An isoleucine on a strand of the target, an ArsR family transcriptional regulator from Thermoprotei, stood at the centre of the binding site, surrounded by phenylalanines of a nanobody (VHH). None of the binders described here was made or assayed; structures and binding effects alike were computed.

Target sequence: MVLKISKSNILKIILDELEEAGGAMRDKDLFEILRRDIPDLSMKEFIRYLLILEFNGCIDVSTIGENLRAVNLIKKCQEKEESSSEEES

Starting binder: QVQLQESGGGLVQPGGSLRLSCAASGRTDGIIFMSWFRQAPGKEREFVAVAFVAHPAQFYADSVQGRFTVSRDDAKNTVYLQMNSLKPEDTAVYYCAIIVRRSTGEQEKYWGQGTQVTVSS

Predicted structure:
């Protein structure tokens, strides 16, 4: 049974997977891992989620070489999250 | 402007080991990752390994997985490639490459001049 997963939950899953992988993953590998939990995830949706995270400064998508792209977690996004928590306090 | 200087290449017998180094100098703030590529005569340049500055993540080409290890010294802006169990098919010019993100958000790619590795009996 596949559970319906919200947009914000999917973004968190992506960030968590990147952190567990040591801070970066190949885009292809990240997609395959997410599909294990979200079998209905399309490549279009995946790209859209990456664009959202990149626009918000949470990840960097870089071409390392031919046919090799990396999704790289940015410490600045994690620091922004902590800074927002500090502002509340 | 960034300058990359590779070193450590040479001639080695099959099964042997070499350690390559690549030092980055100049405007090195904002390096995202440091990587190794190689090019055999008459062939296209191919990816070998990459290390990230902000994370411990590392990727390897399938052909070198388990034999090569990439590492970095942050204080020196230097990346290393430890090459063990070398095979004749590893013979190539090895290049260092980096990506730098500038304060404008633009990414700039820089290449070293290369260092020759020859594996021959």
């Amino acid at each position: 049974m596949v559970l319906k997963i919200s947009k914000s939950n999917i973004l968190k899953i992506i960030l968590d997977e990147l952190e567990e992988a040591g801070g970066a993953m190949r885009d292809k590998d990240l997609f395959e891992i997410l599909r294990r939990d979200i079998p209905d995830l399309s490549m279009k949706e995946f790209i859209r989620y990456l664009l959202i995270l990149e626009f918000n400064g949470c990840i960097d998508v870089s071409t390392i070489g031919e046919n090799l792209r990396a999704v790289n977690l940015i410490k600045k996004c994690q620091e922004k999250e902590e800074s927002s928590s500090e502002e509340e306090s | 402007q960034v300058q990359l200087q590779e070193s450590g290449g040479g001639l080695v017998q099959p099964g042997g080991s070499l350690r390559l180094s690549c030092a980055a100098s100049g405007r090195t703030d904002g390096i995202i990752f440091m990587s190794w590529f190689r090019q055999a005569p008459g062939k296209e340049r191919e990816f070998v390994a990459v290390a990230f500055v902000a994370h411990p993540a590392q990727f390897y080409a399938d052909s070198v997985q388990g034999r090569f290890t990439v590492s970095r010294d942050d204080a020196k802006n230097t990346v290393y490639l430890q090459m063990n169990s070398l095979k004749p098919e590893d013979t190539a010019v090895y290049y260092c490459a980096i990506i730098v993100r500038r304060s404008t958000g633009e990414q700039e790619k820089y290449w070293g001049q290369g260092t020759q590795v020859t594996v021959s009996s």

That residue was Ile64, with numbering sequential along each chain. Nearby, the binder's CDR2 loop covered target Gly22 to Arg26, while CDR3 made polar contacts around target Asp60 and Ser62. Each step applied one or more swaps to the parent, the best design up to that point.

## Step 1: A57D

Binder Ala57, in CDR2, lay against target Gly22 and Ala24 and shared a backbone hydrogen bond with Gly22. A57D was predicted to be strongly unfavorable for binding, and the parent was retained. No reliable pose emerged, but a carboxylate would probably have lost water here without finding a compensating charge.

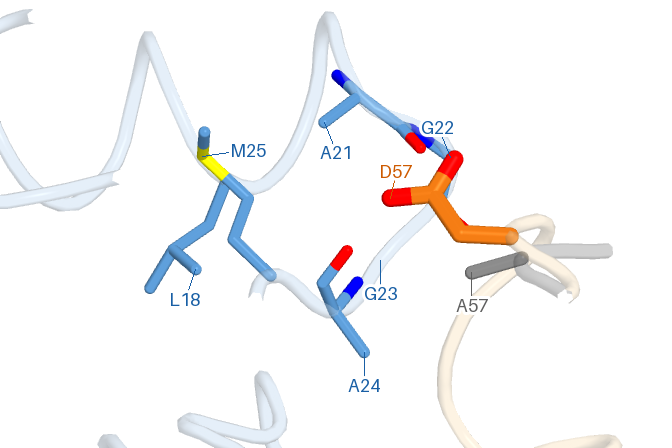
A57D overlaid on the parent's pose near target Gly22 and Ala24, with the old side chain gray, the new one orange and target residues blue. Only one of the repeated predictions is pictured each time, with dashes for its possible hydrogen bonds; the text goes by what most predictions agree on, which may be fewer bonds.

## Step 2: F52L and A54E

Binder Phe52 touched target Ala24, Ala70 and Asn72, whereas its CDR2 neighbor Ala54 had no steady partner. The variant carrying F52L and A54E was expected to bind far worse and was dropped. It could not be placed with confidence. Loss of the ring was a plausible cause, though the added charge could also have contributed.

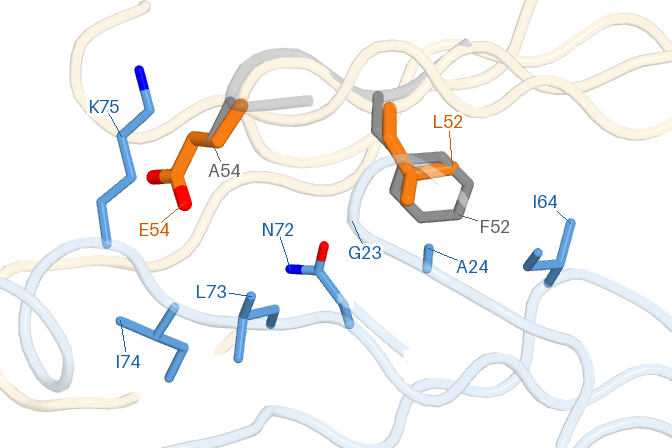
F52L and A54E overlaid on the parent's pose near target Ala24, Asn72 and Lys75.

## Step 3: F59D

Phe59 of CDR2 spanned target Ala24, Met25, Arg26 and Ile64. F59D gave a binder computed to be much looser than the parent, and was discarded. Its pose was uncertain, but a short, charged side chain presumably could not cover the largely nonpolar surface under the ring.

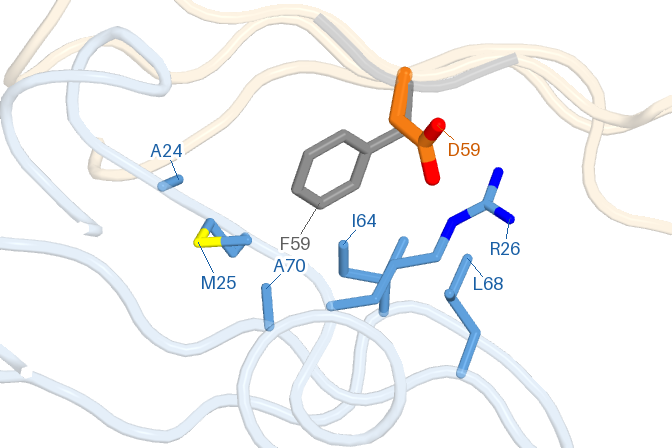
F59D overlaid on the parent's pose beside target Ala24, Met25, Arg26 and Ile64.

## Step 4: F33N and Q107Y

Phe33 of CDR1 rested on target Ser62 and Ile64, and Gln107 of CDR3 hydrogen-bonded to target Asp60 and Ser62. With F33N and Q107Y, predicted affinity fell sharply, so neither was kept. No dependable structure resulted. Lost nonpolar cover, disrupted hydrogen bonds or both could have been responsible.

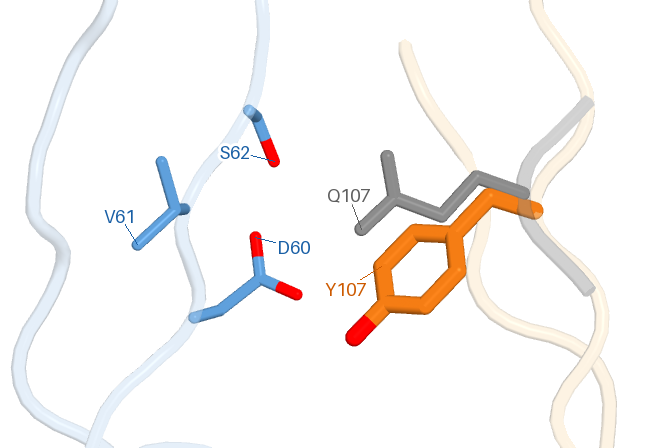
Q107Y overlaid on the parent's pose beside target Asp60, Val61 and Ser62.

## Step 5: A57L

A57L put a larger nonpolar side chain where binder Ala57 met target Gly22 and Ala24. In the model, the mutant looked like a large setback and was set aside. It had no well-defined pose. Since uncharged leucine fared poorly, as aspartate had, limited room was a likely common cause.

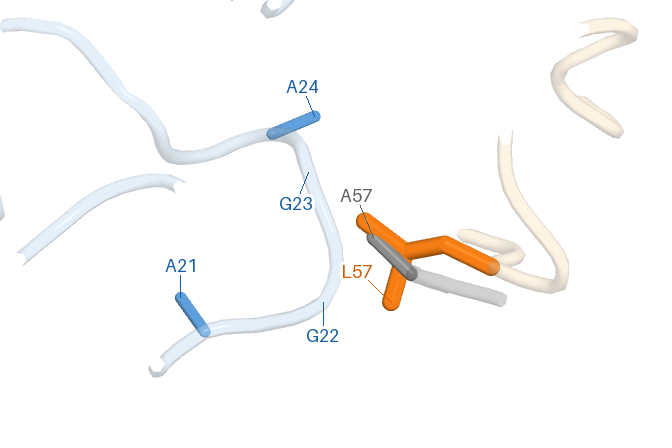
A57L beside target Ala21, Gly22, Gly23 and Ala24.

## Step 6: F33M and A54F

F33M replaced the binder's ring on target Ser62 and Ile64, while A54F enlarged a residue without steady contacts. The pair left a much weaker predicted binder and was not adopted. The binding geometry was unresolved. Flexible methionine may have been a poor substitute for a flat ring, or position 54 may have lacked room for phenylalanine.

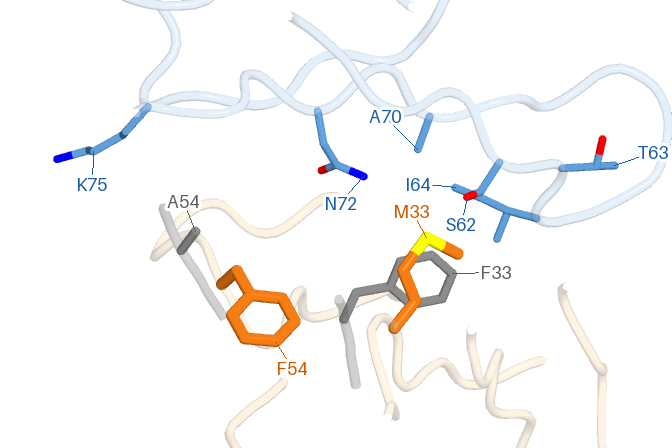
F33M and A54F with target Ser62, Ile64, Asn72 and Lys75.

## Step 7: T104P

Thr104, in the binder's CDR3, made no steady contact with the target. T104P was predicted to be favorable for binding, and the variant became the parent.

The proline settled against Phe55 on a target helix. Elsewhere, binder Ile32 gained contact with target Asp60 and Asn72, while binder Ala57 lost its packing on Gly22 and Gln107 its hydrogen bond to Asp60. Proline sits well on aromatic rings and restricts backbone motion, and either property could have helped.

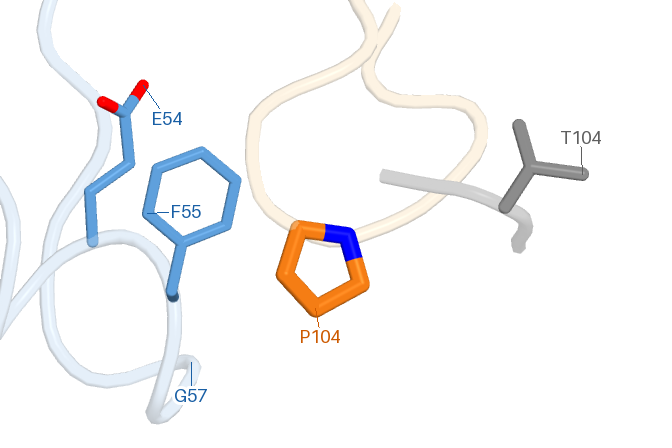
T104P near target Glu54, Phe55 and Gly57, with the earlier binder overlaid on the new pose.

## Step 8: F52L and Q107G

Binder Phe52 still lay on target Ala24, Ala70 and Asn72, and Gln107 now hydrogen-bonded to target Ser62 and the Val61 backbone. The variant with F52L and Q107G was expected to bind far worse, and the parent stood. No convincing pose was found. Suspicion again fell on the missing ring, but glycine also removed hydrogen-bonding groups, so neither swap could be blamed alone.

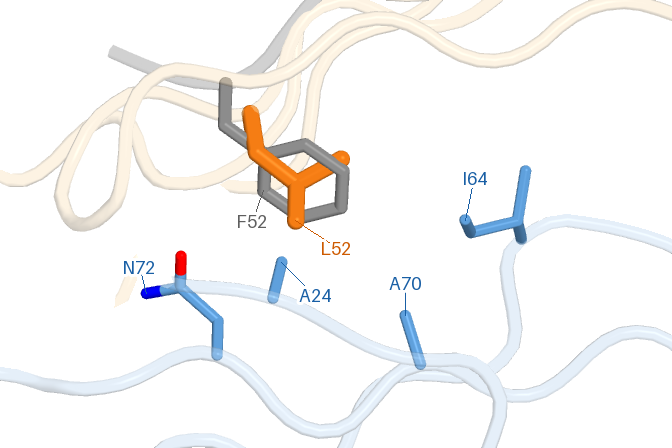
F52L overlaid on the parent's pose among target Ala24, Ile64, Ala70 and Asn72.

## Step 9: P104G

P104G exchanged the binder's proline, which touched target Phe55, for glycine. The result was computed to be looser than the parent, and proline stayed. Glycine found no steady partner. Binder Ala57 regained its packing on target Gly22, but Ile32 left target Asp60 and Asn72, and Gln107 lost its bond to Val61. This near reversal of step 7 suggested that proline also organized contacts beyond its own.

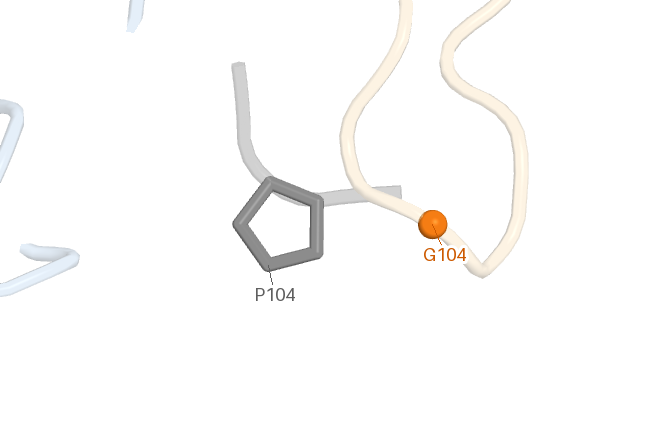
P104G with the earlier binder overlaid on the new pose and no target residue close enough to draw.

## Step 10: A54G and H55F

Binder Ala54 had no steady contact, while His55 touched target Gly23 and Leu73 and hydrogen-bonded to the Leu73 backbone. With A54G and H55F, predicted affinity rose greatly, and both were carried forward.

The binder's new Phe55 spread across target Gly22, Gly23, Leu73 and Lys75, and Gly54 grazed Lys75. Binder Ala57 and Phe59 gained packing on target Gly22 and Ala70, respectively, while Ile32 lost Asn72. Broader ring contact may have outweighed the lost hydrogen bond, and glycine may have eased the loop into place; their contributions were not separated.

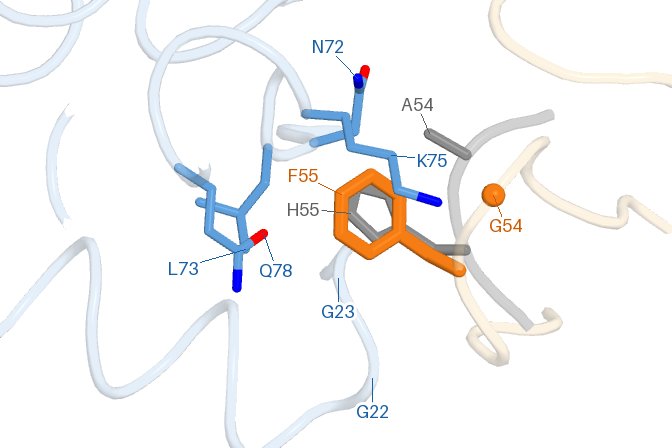
H55F and A54G beside target Gly22, Gly23, Leu73 and Lys75.

## Step 11: A57V

A57V added branching to binder Ala57, which touched target Gly22 and Ala24 and bonded to the Gly22 backbone. The modelled mutant looked about even with the parent, which was retained.

Valine kept the packing but not the hydrogen bond. Binder Phe52 gained contact with target Ile64, and Pro104 with Gly57, whereas binder Phe37 lost Ile64 and Phe59 lost Ala24 and Ala70. Valine was perhaps compact enough to fit, although aspartate and leucine had been tried in an earlier parent.

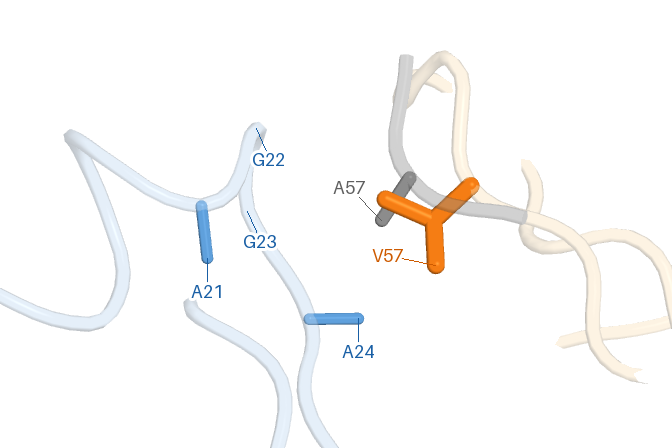
A57V beside target Gly22, Gly23 and Ala24.

## Step 12: I99R

Ile99 of CDR3 had no steady target partner. I99R left the binder stronger by prediction and entered the parent. Arginine hydrogen-bonded to the backbone of target Thr63. Binder Pro104 renewed its contact with target Phe55, while Phe59 lost target Ile64 and Ala70. The gain could have reflected the new bond, or simply a polar residue suiting the edge of this strand better.

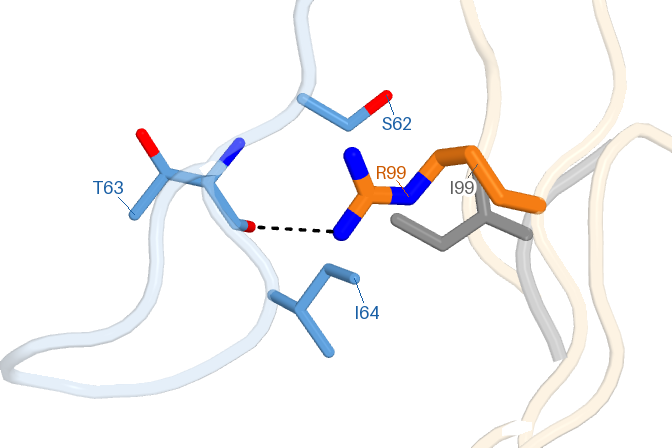
I99R beside target Ser62, Thr63 and Ile64.

## Step 13: R99N

R99N shortened and neutralized the binder side chain that reached the target Thr63 backbone. The swap was predicted to be neutral for binding, and arginine stayed. Asparagine made no steady contact, which suggested that neither the hydrogen bond nor the positive charge was essential.

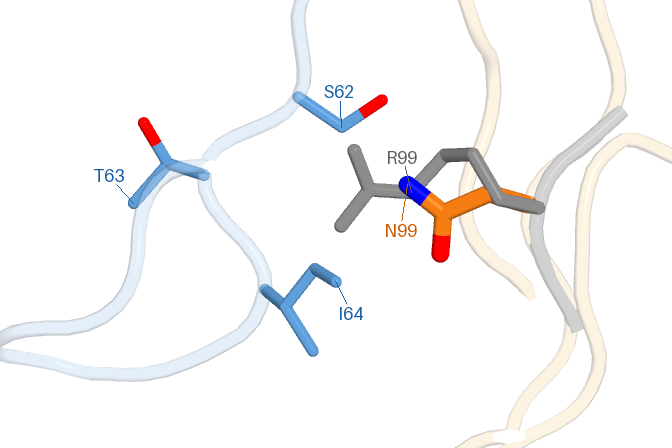
R99N near target Ser62, Thr63 and Ile64.

## Step 14: I32K

Ile32 of CDR1 lay against target Asp60. The I32K variant was expected to bind far worse and was rejected. Lysine kept the contact and even formed a salt bridge with Asp60. However, binder Arg101 lost its packing on target Asp60 and Ile74, and Gly54 lost a backbone hydrogen bond to target Lys75. Because Asp60 already paired with Arg101, a second cation may have crowded the first while paying its own cost of desolvation.

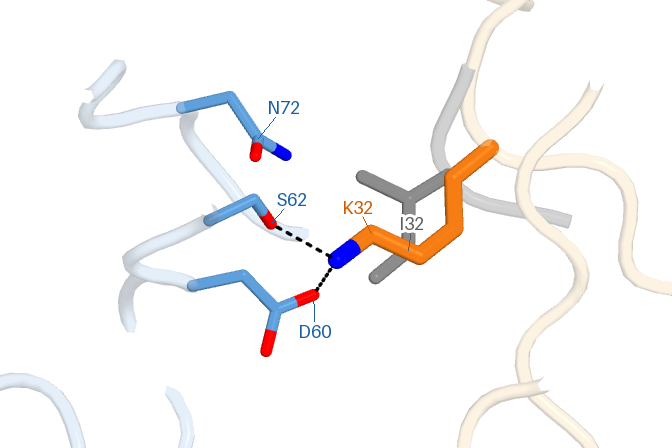
I32K with target Asp60, Ser62 and Asn72.

## Step 15: R99Q

R99Q put glutamine in place of the binder arginine bonded to target Thr63. Computed binding was on par with the parent, which remained unchanged. Glutamine only brushed target Ser62 and Thr63. Binder Phe37 gained contact with target Gly65, Phe59 returned to Ile64, and Lys109 bonded to the Ile64 backbone. The similar showing of arginine, asparagine and glutamine pointed to polarity as the useful property.

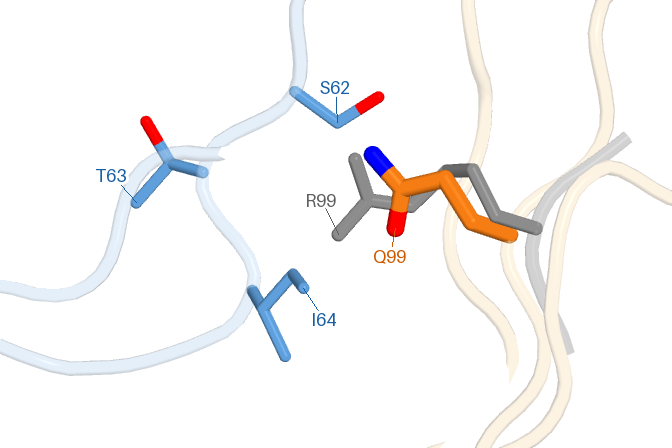
R99Q alongside target Ser62, Thr63 and Ile64.

## Step 16: F52Y

F52Y added a hydroxyl to the binder ring resting on target Ala24 and Asn72. With this swap, predicted affinity fell steeply, and phenylalanine was kept. Tyrosine preserved both contacts and hydrogen-bonded to Asn72, while binder Pro104 lost target Phe55. These contacts did not readily explain so large a fall, though burying the hydroxyl may have cost more than its bond repaid.

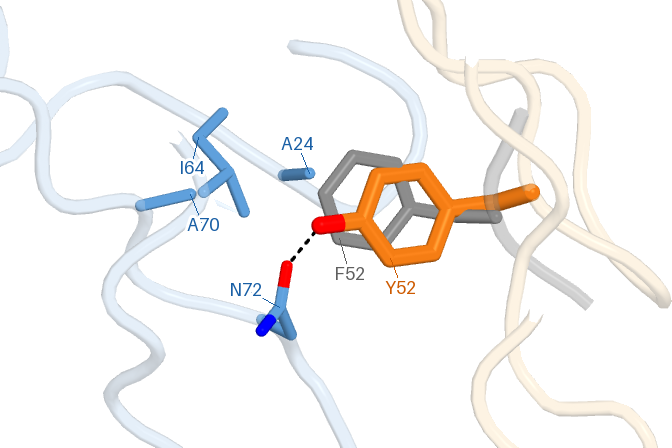
F52Y among target Ala24, Ile64, Ala70 and Asn72.

## Step 17: F52M and R101Y

Binder Phe52 touched target Ala24 and Asn72, while Arg101 lay along target Asp60 and Ile74 and formed a salt bridge with the aspartate. The modelled mutant with F52M and R101Y looked like a severe loss and was dropped. No trustworthy pose emerged, and the effect of losing the ring could not be separated from that of losing the ion pair.

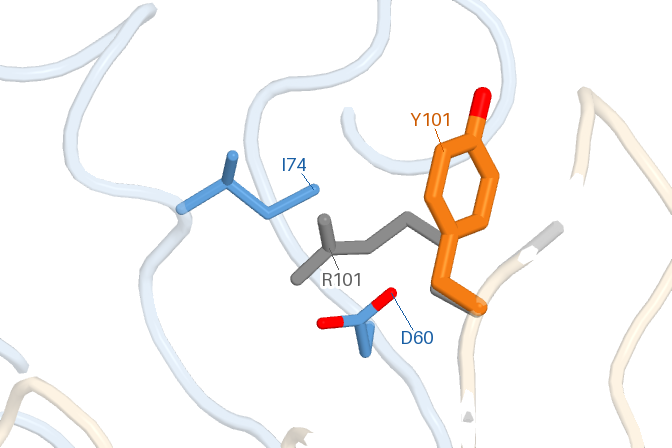
R101Y overlaid on the parent's pose beside target Asp60 and Ile74.

## What the target favored

The best design came from step 12. It carried A54G, H55F, I99R and T104P, had a confidently modelled interface, and was predicted to bind far better than the starting binder.

Final binder: QVQLQESGGGLVQPGGSLRLSCAASGRTDGIIFMSWFRQAPGKEREFVAVAFVGFPAQFYADSVQGRFTVSRDDAKNTVYLQMNSLKPEDTAVYYCAIRVRRSPGEQEKYWGQGTQVTVSS

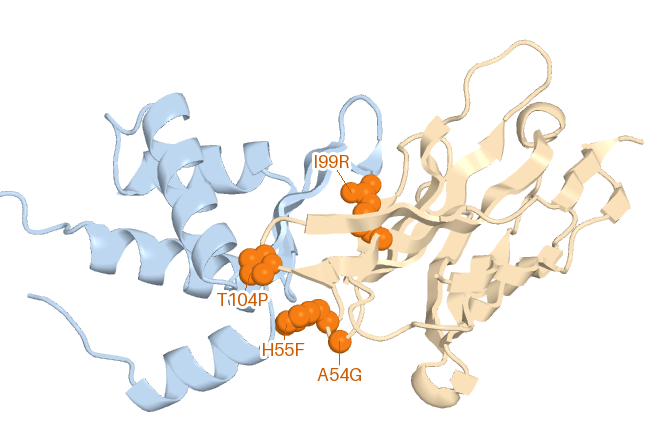
The final complex, with the target pale blue, the binder pale orange and side chains that differ from the start as orange spheres.

The predictions favored an aromatic binding face, with Phe33, Phe37 and Phe47 around target Ile64, Phe52 and Phe59 by target Ala24, and Phe55, accompanied by Gly54, over target Gly22, Gly23 and Leu73. Single swaps supported phenylalanine most directly at positions 52 and 59, while 37 and 47 were never varied. The models also preferred alanine or valine at binder position 57, proline at 104 and a polar residue at 99, with Arg101 and Gln107 left to serve target Asp60 and Ser62.

They disfavored aspartate or leucine at binder position 57, aspartate at 59, tyrosine at 52, glycine at 104 and lysine at 32. On this surface, an added hydrogen bond or salt bridge did not ensure better predicted binding, and twice accompanied a large loss.